Scientist: What surface does this minibinder cover on its target, a PilZ domain-containing protein?

Colleague: A strand with exposed backbone, and a nearby loop rich in prolines and hydrophobic residues. All the complexes are models and all binding outcomes are predictions, not measurements.

Scientist: The target sequence is: MASSSNPINRRRSERVMLRLRITVNAEDTARKPQQVEALTQVVNAHGGLMRMQMELHVGQPMVLVNPQNKVEQRCRVVRVDDTAERDFAVAFEFDSPNPKFWPVVFPPEDWHAPAPGPSEKSVQ

The starting binder, our first incumbent, is: SGYTYEDVKSILDRIKSKYESGELTKEEFKAEFFDFQDDLMGYPETDEMMDLLNEMNEFVFNQ

In silico complex, binder last:
């Protein structure tokens, strides 16, 4: 009887730290359509986290445009954090997955992440 | 309280140097970068750190 016991891979989201300038089409707090720029921080095929100067609210729909490839993507606001005056961290989720929105290599699905806990820097 | 700009630059430069010298295969290089990036996500980052990561992501994309 062969015993085959691989550690269960704890899949993390296939996230990439990416600073990409994108265009956000969304309503402001006065419900007026606006087109503003945002800079992403972390992305995956399902959405990401970006910083912008216009306040949005959770659940708000918006359309993102990557100006480099002109891809448009409908999404929703998942979380908004005030980081400073007129500086909002906005988490968003695509209405459907779209990895082609981002010009990066994502980690493979079977990649191992470091275990949670105190981090010795594992890179020598 | 996390990584400084100098920490991130030093670590990324070291990973890239190990790859360029042949110490790491392409796959090992990507794994070290992805491992570091995942660890880094648990900490606050600055715009300057993101510039470094953008450069590394572009390098990886072109390998």
């Amino acid at each position: 009887m062969a015993s085959s016991s691989n550690p269960i891979n704890r899949r993390r989201s296939e996230r990439v730290m990416l600073r990409l300038r994108i265009t956000v089409n969304a309503e402001d707090t006065a419900r007026k359509p606006q087109q503003v720029e945002a800079l992403t921080q972390v992305v995956n095929a399902h959405g990401g986290l970006m910083r912008m100067q216009m306040e949005l609210h959770v659940g708000q729909p918006m359309v993102l445009v990557n100006p480099q490839n002109k891809v448009e993507q409908r999404c929703r606001v998942v979380r908004v954090d005030d980081t400073a005056e007129r500086d909002f961290a906005v988490a968003f989720e695509f209405d459907s997955p779209n990895p082609k929105f981002w010009p990066v290599v994502f980690p493979p699905e079977d990649w191992h992440a470091p275990a949670p806990g105190p981090s010795e820097k594992s890179v020598q | 309280s996390g990584y400084t700009y100098e920490d991130v630059k030093s670590i990324l430069d070291r990973i890239k140097s190990k790859y360029e010298s042949g110490e790491l295969t392409k796959e090992e290089f990507k794994a070290e970068f992805f491992d570091f990036q995942d660890d880094l996500m648990g900490y606050p980052e600055t715009d300057e750190m993101m510039d470094l990561l953008n450069e590394m992501n572009e390098f990886v994309f072109n390998q």

Each design mutates the incumbent, the best binder so far. Give me a call on Asp38→Ala with Met41→Tyr: keep, cut, or indifferent? In helix 2, Asp38 touches target Trp111, and Met41 covers target Arg15, Val16 and Met17.

Colleague: Cut; predicted binding worsens. No reliable pose emerges, and neither mutation can be blamed separately.

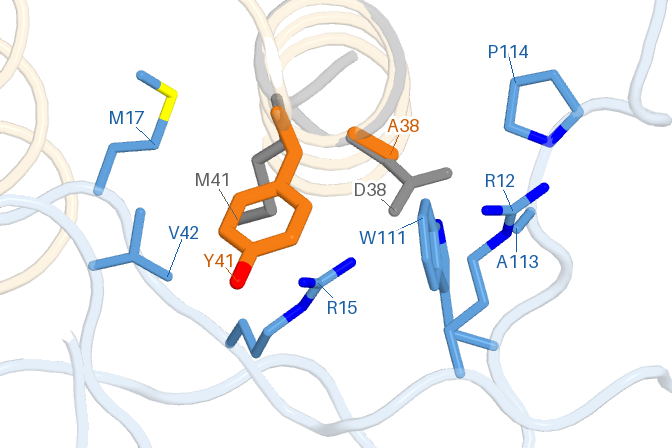
Met41→Tyr and Asp38→Ala overlaid on the earlier pose, with old side chains gray, new ones orange, and target residues, including Met17 and Trp111, blue. The close-ups each come from a single predicted structure, whose polar contacts are dashed; the text counts only contacts that most of the models share.

Scientist: Rank Ile15→Leu, Gln37→Lys, Glu45→Arg and Asn54→Asp together against the incumbent. Ile15 has no steady target contact, Glu45 touches target Met17, and Gln37 and Asn54 hydrogen-bond to the target backbone at Met17 and Arg19, respectively.

Colleague: The incumbent is predicted to bind far more strongly. The variant's placement is uncertain, but disrupted backbone bonds could explain the loss.

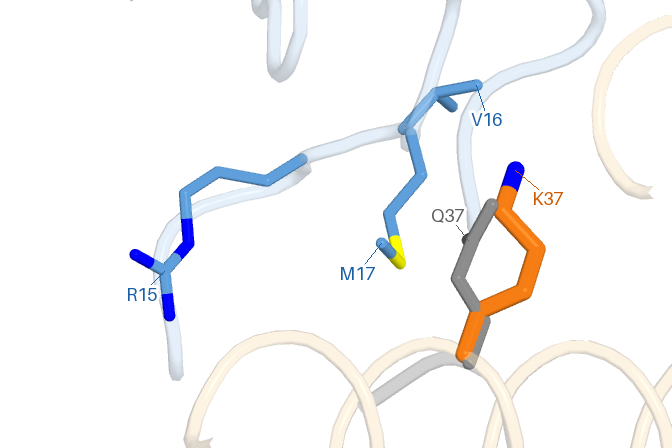
Gln37→Lys overlaid near target Arg15, Val16 and Met17.

Scientist: Does Phe61→Gln weaken or strengthen the grip? This helix 3 ring rests on target Pro103 and Val104.

Colleague: Neither; the modelled grip is essentially unchanged. Glutamine meets target Pro103 and Val105, while binder Phe34 gains target Phe106. The ring at 61 seems dispensable.

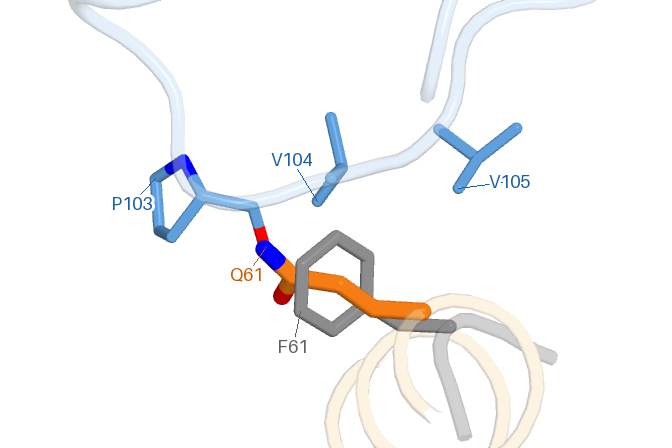
Phe61→Gln beside target Pro103, Val104 and Val105.

Scientist: Keep or cut Phe34→Leu? From helix 2, Phe34 lies against target Pro107, Pro108 and Trp111.

Colleague: Cut; computed binding worsens, with no dependable pose. Prolines and tryptophan stack well against aromatic faces, which leucine probably cannot mimic.

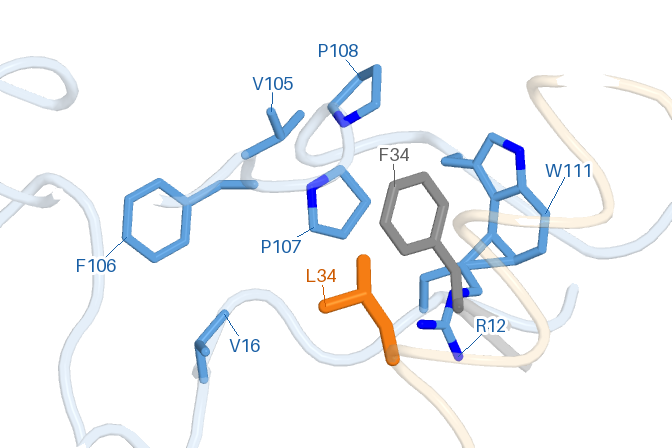
Phe34→Leu near target Pro107, Pro108 and Trp111.

Scientist: How does Phe34→Ala with Gln37→Ile rank? It replaces that same ring and the glutamine lying along target Val16 and Met17.

Colleague: The incumbent should bind more strongly, by prediction. New contacts are unclear; losing the ring, the hydrogen-bonding amide or both may be responsible.

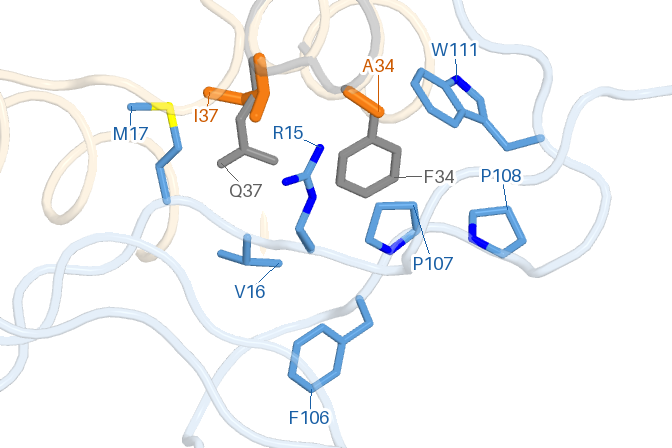
Phe34→Ala and Gln37→Ile overlaid near target Met17, Pro107 and Trp111.

Scientist: Does Asp47→Gln tighten or loosen the grip? Asp47, in helix 3, only grazes target Arg19.

Colleague: It loosens the predicted grip and leaves the pose unresolved. Charges attract at a distance, so neutralizing this one may matter despite the faint contact.

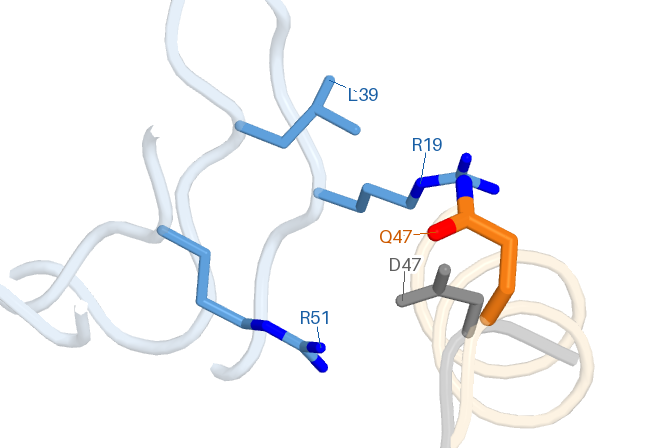
Asp47→Gln overlaid near target Arg19 and Arg51.

Scientist: Your call on Asp38→Met, replacing the aspartate against target Trp111?

Colleague: Cut; modelled binding worsens. There is no trustworthy pose to explain it, though a long hydrophobic chain may suit this spot poorly.

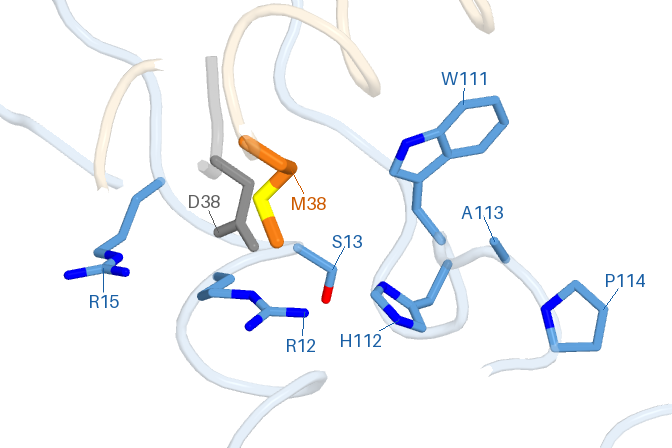
Asp38→Met near target Arg12, Arg15 and Trp111.

Scientist: Rank Ile11→Asn with Met50→Gln. Ile11, in helix 1, lacks steady target contact; Met50, in helix 3, spans target Met17, Leu18 and Arg19.

Colleague: The incumbent is computed to be stronger, and the variant has no clear placement. Both mutations add polarity, perhaps harming the binder's core, the interface or both.

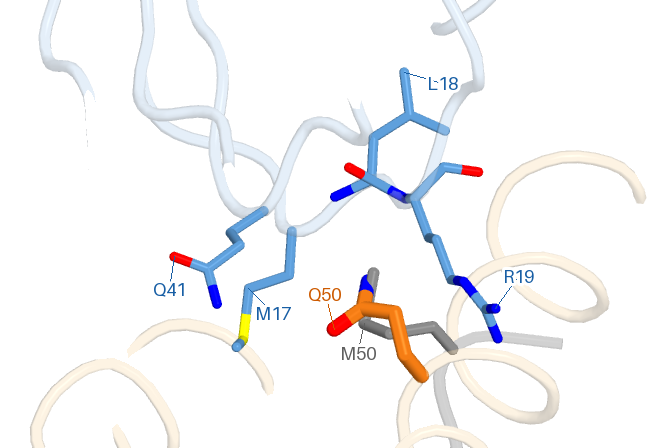
Met50→Gln beside target Met17, Leu18 and Arg19.

Scientist: What does Phe36→Asn do to the grip? Phe36 sits in helix 2 without a consistent target partner.

Colleague: Weakens it, in the prediction. Contacts offer no explanation and the pose is uncertain; the ring may support the binder's own fold.

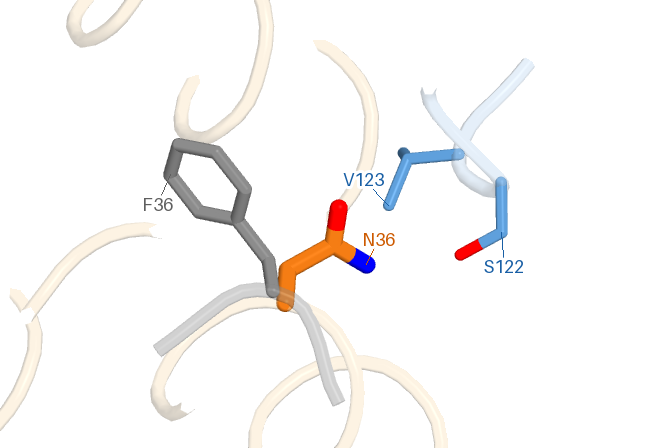
Phe36→Asn overlaid near target Ser122 and Val123.

Scientist: Keep or cut Gln37→Tyr with Val60→Tyr? Gln37 bonds to the target strand, and Val60, in helix 3, touches target Val105.

Colleague: Cut; expected binding worsens, without a convincing pose. Either bulky ring could crowd the interface.

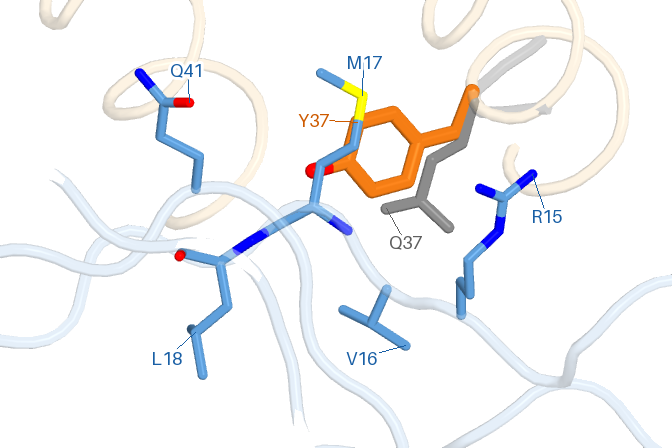
Gln37→Tyr overlaid near target Val16 and Met17.

Scientist: Which is stronger, the incumbent or Phe34→Val with Phe36→Tyr? Of the two old rings, only Phe34 holds the target's proline-rich loop.

Colleague: The incumbent, as modelled. The variant cannot be placed reliably. That fits a need for Phe34, although Tyr36 could contribute.

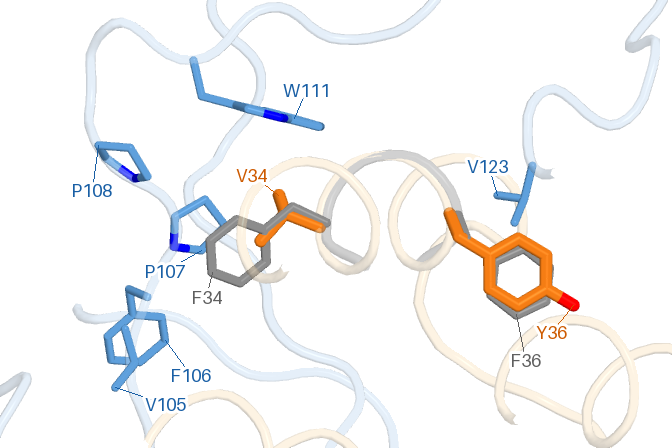
Phe34→Val and Phe36→Tyr overlaid near target Pro107, Trp111 and Val123.

Scientist: Does Asp47→Glu, at that glancing contact with target Arg19, weaken or strengthen the grip?

Colleague: Neither; the predicted grip is about the same. Glutamate also brushes Arg19, while binder Phe34 loses target Pro108. Since glutamine fares worse, charge probably matters more than length.

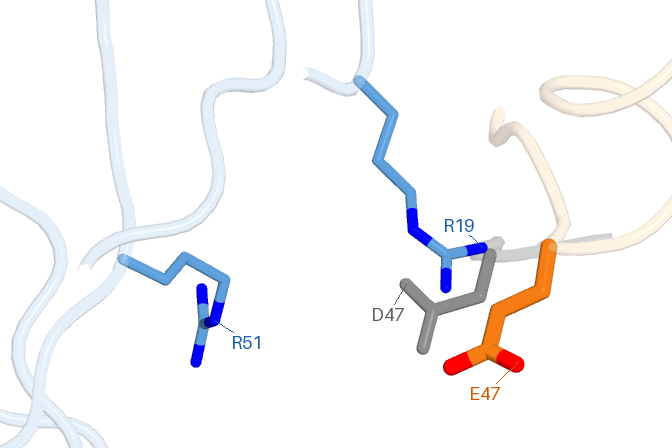
Asp47→Glu near target Arg19 and Arg51.

Scientist: Give me a call on Lys30→Leu, at a helix 2 position with no regular target contact.

Colleague: Keep; predicted binding improves, making this the incumbent. Leucine has no steady contact either, but the pose shifts and binder Phe34 loses target Pro108. The contacts don't explain the gain; leucine might stabilize the helix.

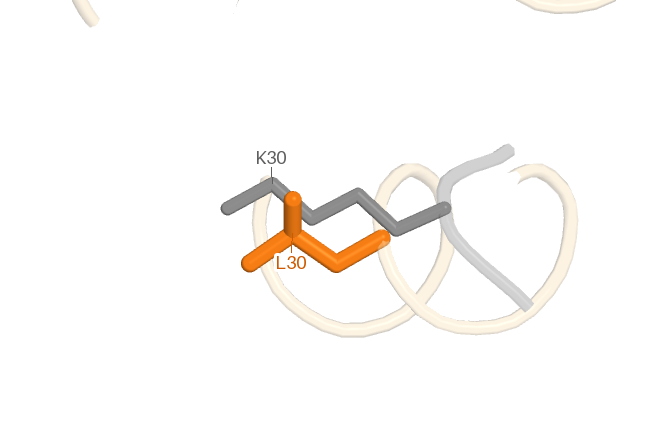
Lys30→Leu, with no target residue close enough to draw.

Scientist: Rank Gln37→Ile alone against this incumbent. It replaces the amide bonded to the backbone of target Met17.

Colleague: The incumbent is expected to bind far more strongly. No credible pose emerges, plausibly because isoleucine's side chain cannot hydrogen-bond to the strand.

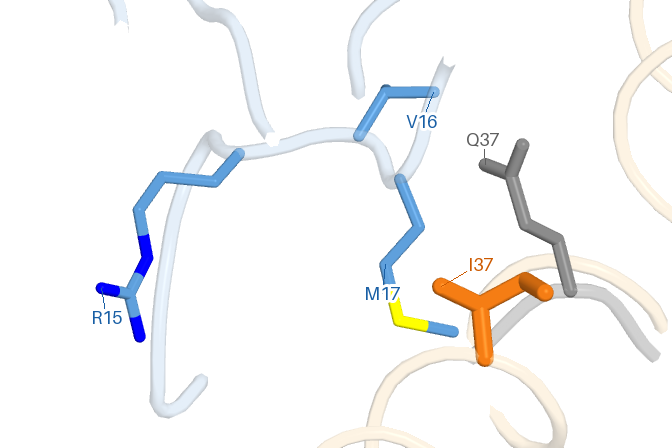
Gln37→Ile beside target Arg15, Val16 and Met17.

Scientist: How does Asp38→Ser with Phe61→Leu affect the grip? Asp38 now forms a salt bridge with target Arg12, and Phe61 touches target Pro103 and Val104.

Colleague: It strengthens the computed grip, so both mutations carry forward. Ser38 has no steady contact, while Leu61 keeps both partners. Smaller side chains may fit more easily, but neither mutation is isolated.

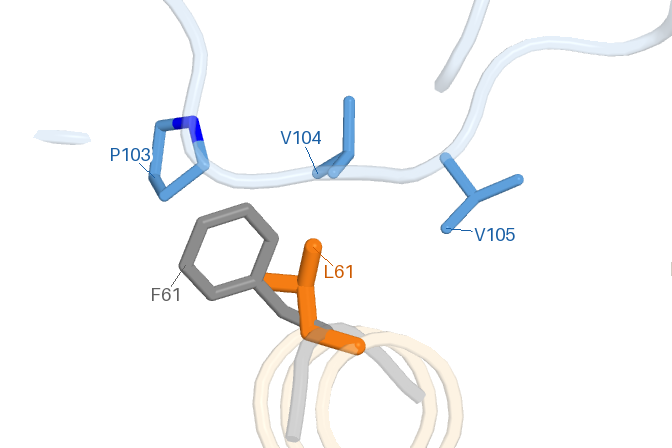
Phe61→Leu beside target Pro103, Val104 and Val105.

Scientist: Keep or cut Glu27→Lys, Ala31→Tyr, Glu45→Val and Leu53→Val together? In helix 2, Glu27 lacks a steady partner and Ala31 touches target Trp111. Loop residue Glu45 and helix 3's Leu53 touch target Met17, and Glu45 hydrogen-bonds to target Gln41.

Colleague: Keep; modelled binding improves, and all four join the incumbent. Lys27 forms a salt bridge with target Asp110. Tyr31 lies against target Pro108, Asp110 and Trp111, hydrogen-bonding to Asp110's backbone and side chain. Both valines retain Met17, though the Gln41 bond goes. Binder Leu30 and Phe34 gain Pro108, and binder Asp35 hydrogen-bonds to Trp111. Fuller engagement of the target loop probably helps, but the credit belongs to the set.

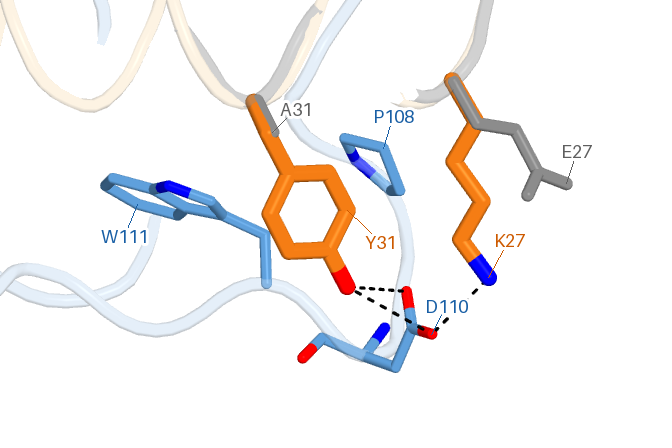
Ala31→Tyr and Glu27→Lys near target Pro108, Asp110 and Trp111, with the old binder overlaid on the new pose.

Scientist: Rank Asp35→Phe with Asn54→Tyr. Asp35, in helix 2, bonds to target Trp111 and touches target Pro114; Asn54, in helix 3, bonds to target Arg19's backbone.

Colleague: The incumbent is far stronger in the prediction. The variant's pose is doubtful; large rings probably cannot reproduce those short-reach hydrogen bonds.

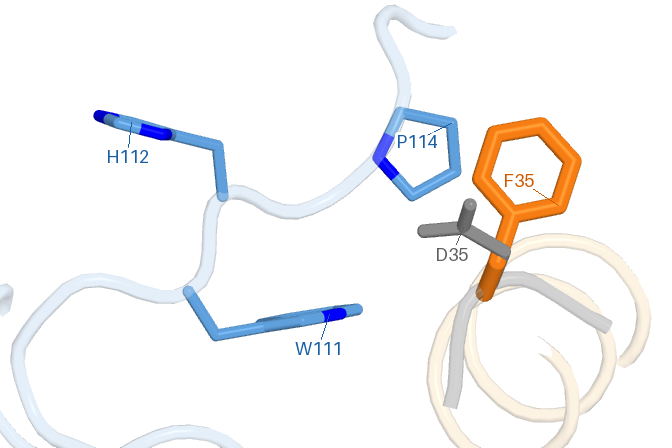
Asp35→Phe near target Trp111, His112 and Pro114.

Scientist: Do Asp35→Ala, Tyr43→Arg, Val45→Glu and Asn54→Tyr together weaken or strengthen the grip? They replace those same hydrogen-bonding residues, plus loop residues Tyr43, on target Lys121, and Val45, on target Met17.

Colleague: They greatly weaken the expected grip, leaving no settled pose. Asn54→Tyr is a suspect in both designs, but both also remove Asp35.

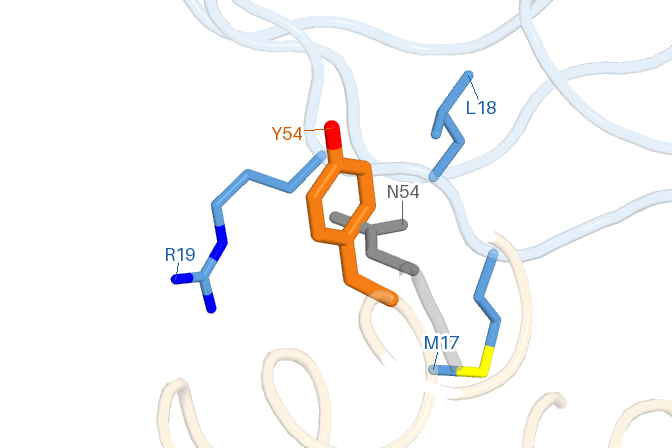
Asn54→Tyr beside target Met17, Leu18 and Arg19.

Scientist: Your call on Lys27→Arg, at the salt bridge with target Asp110?

Colleague: Indifferent; predicted binding is flat, so lysine stays. Arginine keeps the bridge, suggesting either positive charge serves.

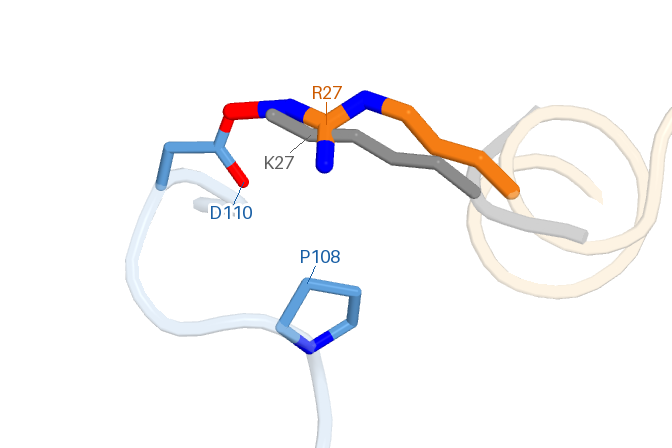
Lys27→Arg near target Pro108 and Asp110.

Scientist: Which design ranks best overall?

Colleague: The one carrying Glu27→Lys, Lys30→Leu, Ala31→Tyr, Asp38→Ser, Glu45→Val, Leu53→Val and Phe61→Leu. It has a confidently modelled interface and is predicted to bind far better than the start.

Its sequence is: SGYTYEDVKSILDRIKSKYESGELTKKEFLYEFFDFQSDLMGYPVTDEMMDLVNEMNEFVLNQ

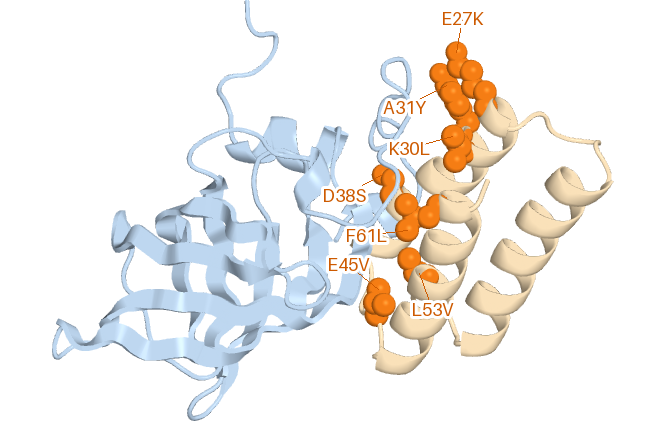
The final complex, with the target pale blue, the binder pale orange, and side chains that differ from the start as orange spheres.

Scientist: So what does this target want from a binder?

Colleague: Along the target strand, the predictions favor amides that hydrogen-bond to backbone: binder Gln37 most clearly, alongside Asn54 and the unvaried Asn57. Hydrophobic binder residues at 40, 41, 45, 50 and 53 surround target Met17, while acids at 47 and 51 pair with target Arg19.

At the target loop, they favor binder Phe34 and Tyr31 against the prolines and Trp111, binder Asp35 bonded to that tryptophan, and a positive charge at 27 facing target Asp110. Leucine suits binder position 30, and serine at 38 works together with leucine at 61.

They argue against shrinking binder Phe34, neutralizing Asp47, putting methionine at 38, swapping Phe36 for asparagine or, above all, trading the hydrogen-bonding side chains at 35, 37 and 54 for hydrophobic or bulky ones.